The target is a PIN-like protein of the DUF5615 family from an uncultured Jannaschia species, possibly a single domain of it.

Target sequence: MKLLFDQNLGHRLPLRLADLFPGSTQVRLIDLDRAPDTDIWENAAQEGFAIATRDVDLAEIATLRGAPPLVVWLRGGNSSTAAVEAALRARYVDIVAAEESGAACVEVWW

Starting binder, a 78-residue minibinder: MIREVISRFRRYGFELVDLDAPDMVFVFRIPEGDSEEEVARKAERIKRYYRRRGWDVLYQIDMKRGKLVVLVEPIGAQ

In silico complex, binder last:
């Protein structure tokens, strides 16, 4: 599965996580960094991304509209790129299971 | 080292179009007419060059947007 990282997550994440999440990108790299959340949502659904975000507004859209796309809601206190990468690696199996089940949102804590 | 990376990629026809200097992430324009295989060969030569010098080069080719995204970091990442 592939992730679309929001603008507040490090640009290194798609490249560093390519072993588990091949084809991932970040909204700035596809010119969506200033787009409304609804446009990001629709692009992810159309292009087959799950969305990785810290933004409660995207998690709320997922709750109201349902999957697809899956929203991976990152809820850890420290948002360093290393902490986010480690959390996504640690929860990989749960994230894949959430997508396979058609879940709208999976919460990732650290 | 940022200037050196930019110069090295430019030797293969890759022009810088965006840079995240703190993260050492470079976005280059792919020369018009290069196939994905040609871009990969060029990137692998540069990757080998830097690996001999203690640096990993990770890259992602986006042929749809004509972009090569590059991360440069020290060898020994976790």
């Amino acid at each position: 599965m592939k992730l679309l990282f929001d603008q507040n997550l490090g640009h290194r994440l798609p490249l560093r996580l390519a072993d588990l999440f091949p084809g991932s990108t970040q909204v700035r790299l596809i010119d969506l960094d200033r787009a409304p959340d609804t446009d990001i949502w629709e692009n992810a659904a159309q292009e087959g991304f799950a969305i990785a975000t810290r933004d409660v507004d995207l998690a709320e859209i997922a709750t109201l509209r349902g999957a697809p796309p899956l929203v991976v809601w990152l809820r850890g206190g420290n948002s360093s790129t290393a902490a986010v990468e480690a959390a996504l690696r640690a929860r990989y199996v749960d994230i894949v299971a959430a997508e396979e089940s058609g879940a709208a949102c999976v919460e990732v804590w650290w | 080292m940022i200037r050196e990376v930019i110069s090295r990629f430019r030797r293969y026809g890759f022009e810088l179009v965006d840079l995240d200097a703190p993260d050492m992430v470079f976005v280059f324009r792919i020369p018009e007419g290069d196939s994905e295989e040609e871009v990969a060969r060029k990137a692998e030569r540069i990757k080998r060059y830097y690996r001999r010098r203690g640096w990993d080069v990770l890259y992602q080719i986006d042929m749809k947007r004509g972009k090569l995204v590059v991360l440069v970091e020290p060898i020994g990442a976790q």

The site combines helical residues (Arg12, Leu15, Arg16, Arg28, Leu29, Ile30) with loop residues (His11 and Gly23 to Thr25). The binder meets it mainly with its strands. All structures and binding effects described here are computed, and none is measured. Each round modifies the best design so far, the incumbent.

## Round 1

What Asp20→Asn/Val25→Arg does to predicted binding is weaken it sharply. Binder Asp20 had hydrogen-bonded to target His11, and Val25 had rested against His11 and Arg12. The variant finds no reliable pose. A bulky cation beside target Arg12 is a plausible cause, though the swaps are not separated.

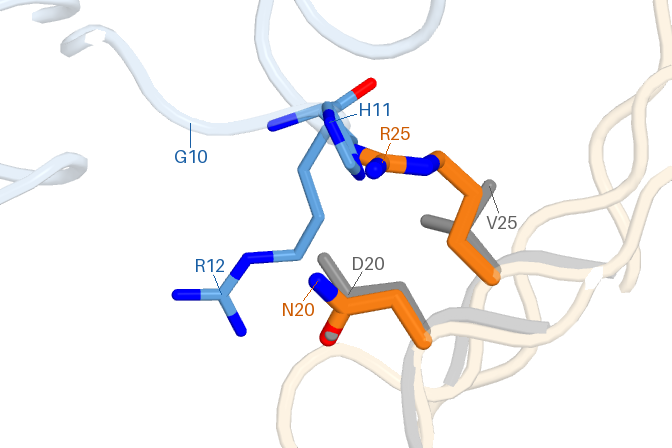
Asp20→Asn/Val25→Arg laid onto the earlier pose near Gly10, His11 and Arg12, with old side chains gray, new ones orange and target residues blue. These views use one predicted model apiece and draw its polar contacts as dashes; only those that persist from model to model count as bonds in the text.

## Round 2

The Asp20→Ile/Gln78→Ala variant is predicted to bind more favorably than the incumbent and replaces it. On the binder's first strand, Ile20 trades a hydrogen bond for packing against target His11 and Arg28, whose ring and long stem can accommodate a nonpolar neighbor. Binder Asp23 gains a hydrogen bond to His11. Position 78 only grazes target Arg16 either way, so Ile20 is the likelier contributor.

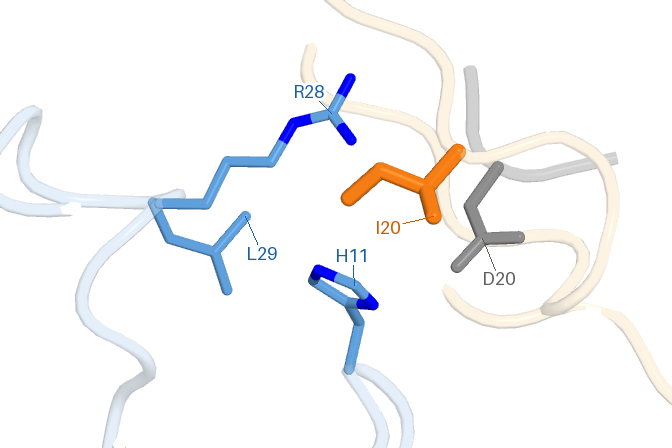
Asp20→Ile beside target His11, Arg28 and Leu29.

## Round 3

Val69→Glu weakens modelled binding. On the binder's fourth strand, valine had packed against target Leu29, whereas glutamate only brushes Leu15, Thr25 and Leu29. Binder Leu71 also loses target Leu15. Despite small gains elsewhere, the swap seems to exchange useful packing for a charge without a partner.

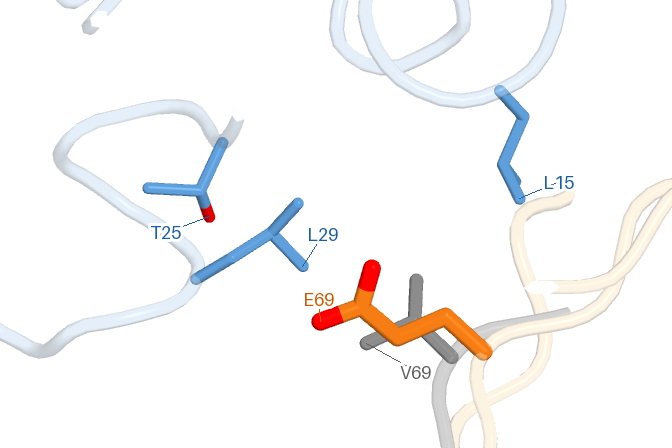
Val69→Glu beside target Leu15, Thr25 and Leu29.

## Round 4

Asp18→Phe/Ile20→Asn has essentially no effect on predicted binding, and the incumbent stays. Binder position 18 gives up its salt bridge to target Arg28 and packs against His11, Arg28 and Leu29, while Asn20 hydrogen-bonds to His11. Binder Asp23 loses its hydrogen bonds there. The neighbors roughly exchange polar and nonpolar roles, which may explain the tie.

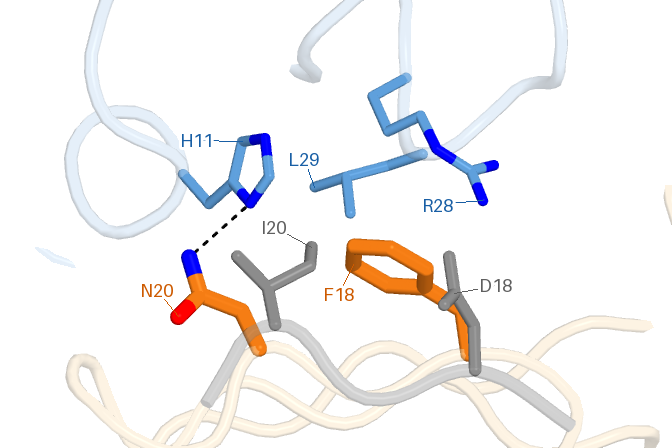
Asp18→Phe/Ile20→Asn beside target His11, Arg28 and Leu29.

## Round 5

What Pro22→Ala/Val39→Ile does to computed binding is strengthen it, and both swaps are kept. Neither the binder's loop position 22 nor its helical position 39 holds a steady target contact, before or after. Binder Gln60 gains packing on target Gly23, while Val69 loosens from target Leu29. These contacts do not explain the improvement.

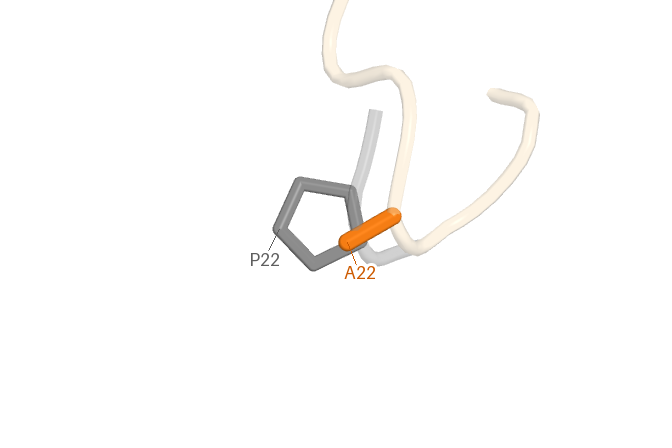
Pro22→Ala, with no target residue close enough to draw.

## Round 6

In the modelled complex, the Val70→Ile/Leu71→Tyr variant is expected to bind far less favorably than the incumbent. Binder position 70 loses a marginal contact with target Leu15. Tyr71 packs against target Arg12 and Leu15 as leucine did, but binder Val25 comes away from His11 and Arg12. The larger ring may displace the neighboring strand.

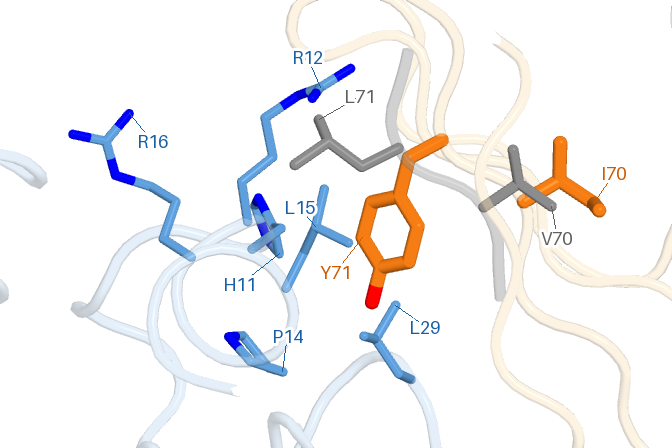
Val70→Ile/Leu71→Tyr near target Arg12, Leu15 and Arg16.

## Round 7

Leu58→Tyr/Ala78→Glu weakens predicted binding. On the binder's third strand, tyrosine keeps leucine's contact with target Leu15, and the terminal glutamate forms no salt bridge with nearby target Arg16. Binder Gln60 loses its packing on target Gly23, but the contacts say little about which swap is responsible.

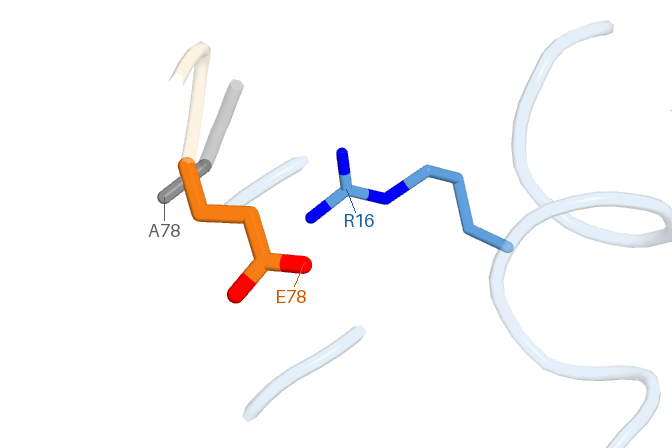
Ala78→Glu near target Arg16.

## Round 8

What Val69→Trp/Glu73→Asp does to modelled binding is weaken it greatly. Where binder Val69 made only glancing contact, tryptophan spreads across target Pro14, Leu15, Thr25 and Leu29. Asp73 retains the salt bridges to target Arg12 and Arg16. Crowding by the indole or the shorter acid's limited reach could be responsible, though the contacts show no obvious loss.

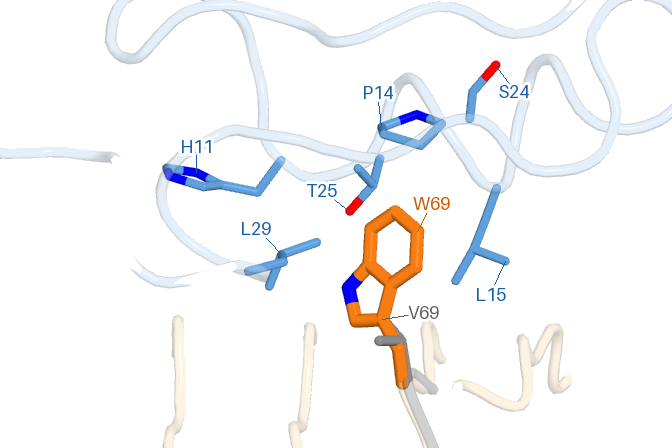
Val69→Trp near target Pro14, Leu15, Thr25 and Leu29.

## Round 9

The Leu71→Phe variant is predicted to bind less favorably than the incumbent. The ring keeps leucine's partners, target Arg12 and Leu15, but binder Val25 again loses target His11 and Arg12, and Gln60 loses target Gly23. This lone swap echoes Tyr71, suggesting that a rigid aromatic ring fits poorly here, with or without a hydroxyl.

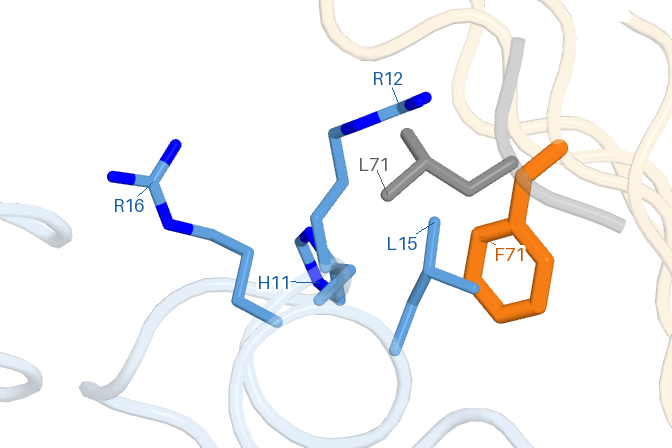
Leu71→Phe near target His11, Arg12, Leu15 and Arg16.

## Round 10

Glu73→Arg/Ala78→Ser weakens computed binding. Binder Glu73 had paired with target Arg12 and Arg16, whereas arginine brings a like charge close to Arg16. Binder Ser78 gains a backbone hydrogen bond to Arg16, and Asp23 a salt bridge to Arg12, but the charge reversal probably outweighs these gains.

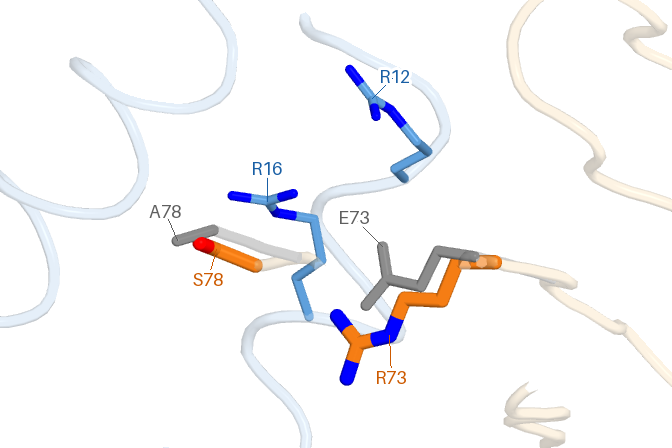
Glu73→Arg/Ala78→Ser near target Arg12 and Arg16.

## Round 11

What Asp23→Glu/Glu73→Gly does to predicted binding is leave it about as is, so neither swap is kept. Glycine removes binder position 73's salt bridges. In the binder loop, the longer Glu23 keeps aspartate's contacts, reaches target Gly10 and adds hydrogen bonds to the backbone of His11 and Arg12. Gain and loss may cancel.

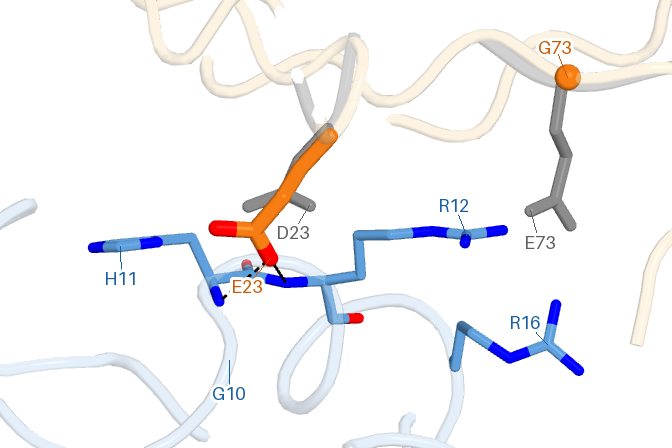
Asp23→Glu/Glu73→Gly near target Gly10, His11, Arg12 and Arg16.

## Round 12

In the modelled complex, the Val69→Glu variant is expected to bind more favorably than the incumbent and takes its place. Glutamate now hydrogen-bonds to target Thr25 and packs against Leu29, which binder Val25 and Val27 also reach. The same swap lost in round 3, before Ala22 and Ile39 were present. Here valine has little packing left to surrender and the carboxylate finds a partner, which probably accounts for the reversal.

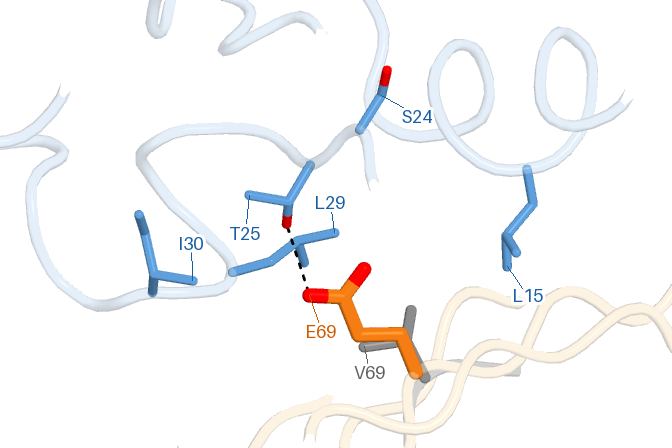
Val69→Glu near target Leu15, Thr25 and Leu29.

## Round 13

Ile20→Gln/Leu58→Gln greatly weakens modelled binding. Binder Gln20 keeps target His11 but loses Arg28, and Gln58 only skims target Leu15, where leucine had packed. Polar amides appear to be poor substitutes when no neighbor takes over the packing, although each swap's share is unknown.

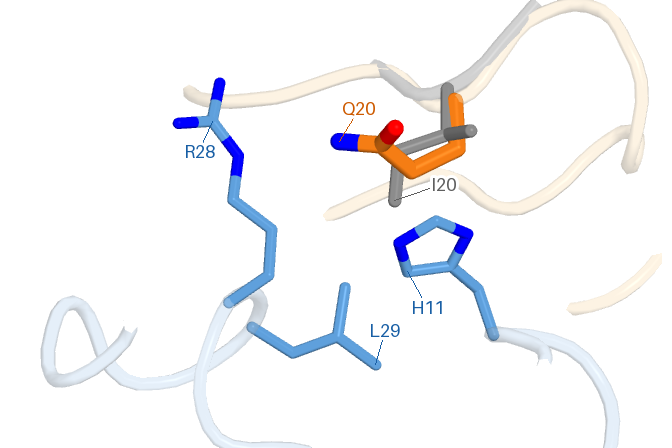
Ile20→Gln beside target His11, Arg28 and Leu29.

## Round 14

What Ile20→Arg/Asp23→Pro does to computed binding is weaken it severely, leaving no dependable pose. Arginine would put positive charge where binder Ile20 lay against target Arg28. Proline removes the carboxylate that engaged target His11 and Arg12, and also constrains the binder loop. Either change could be disruptive.

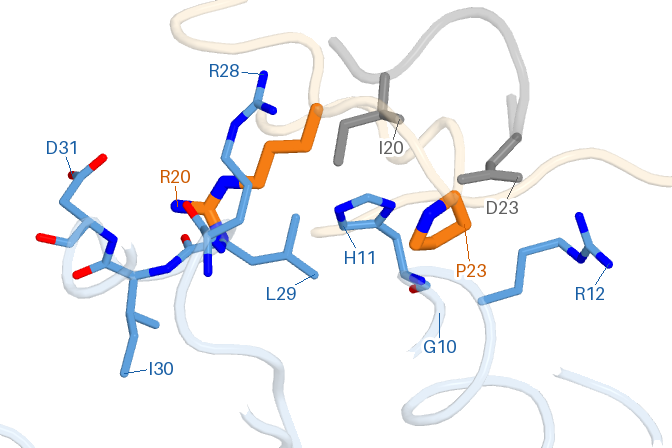
Ile20→Arg/Asp23→Pro laid onto the earlier pose near target His11, Arg12 and Arg28.

## Round 15

The Asp23→Tyr variant is predicted to bind far less favorably than the incumbent. Tyrosine packs against target His11 and Arg12 but replaces neither aspartate's hydrogen bond nor its salt bridge. Binder Val25 also loses target Arg12. With only one swap made, this is good evidence that aromatic packing cannot stand in for the acid.

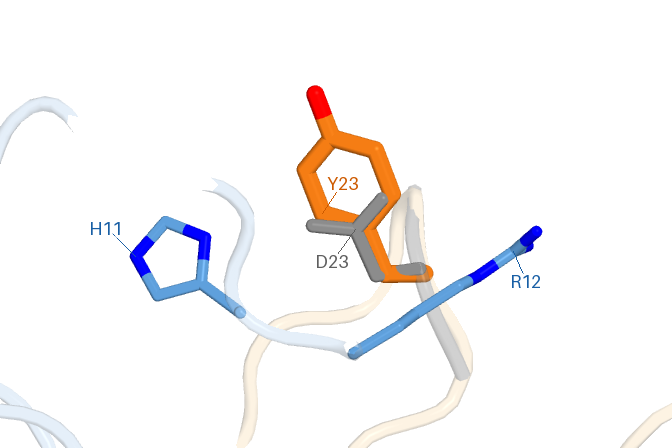
Asp23→Tyr beside target His11 and Arg12.

## Round 16

Glu69→Gln/Glu73→Phe weakens predicted binding. Binder Gln69 stays against target Leu29 but loses the hydrogen bond to Thr25. Phe73 forfeits the salt bridge to target Arg16 and scarcely reaches Arg12. Both lost polar interactions plausibly contribute.

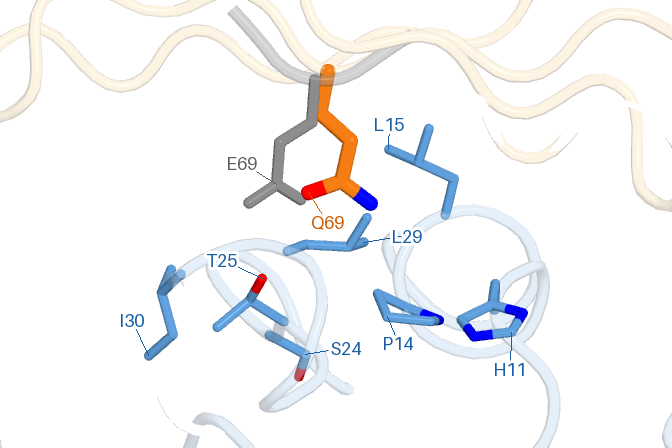
Glu69→Gln near target Leu15, Thr25 and Leu29.

## What the target favors

The best design comes from round 12 and carries Asp20→Ile/Pro22→Ala/Val39→Ile/Val69→Glu/Gln78→Ala. It is predicted to bind far better than the starting binder, with a confidently modelled interface.

Final sequence: MIREVISRFRRYGFELVDLIAADMVFVFRIPEGDSEEEIARKAERIKRYYRRRGWDVLYQIDMKRGKLEVLVEPIGAA

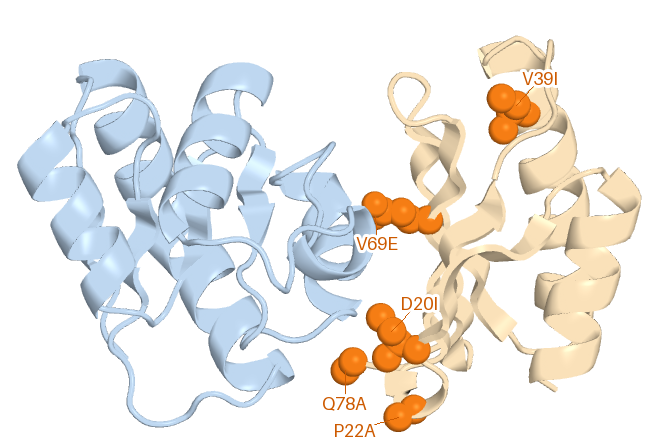
The final complex, with the target pale blue, the binder pale orange and side chains that differ from the start as orange spheres.

The predictions favor aliphatic packing accompanied by well-placed acids. Binder Ile20 lies against target His11 and Arg28, Val25 against His11, Arg12 and Leu29, and Leu58 and Leu71 against Leu15. Among the acids, binder Asp23 has the clearest support, engaging target His11 and Arg12. Binder Asp18 and Glu73 pair with target Arg28 and Arg16, though each can be replaced without net predicted loss when a second swap adds contacts.

Binder Glu69 is favored when it can reach target Thr25, as it does with Ala22 and Ile39 present. The interface also includes binder Gln60 against the backbone of target Gly23 and Ser24, and binder Lys64 and Lys67 paired with target Glu47 and Asp31, none of them tested by a swap.

The predictions argue against aromatic rings at binder positions 23 and 71. Less directly, because those swaps came in pairs, they disfavor arginine at 20, 25 or 73, glutamine at 20 and 58 together, and tryptophan at 69.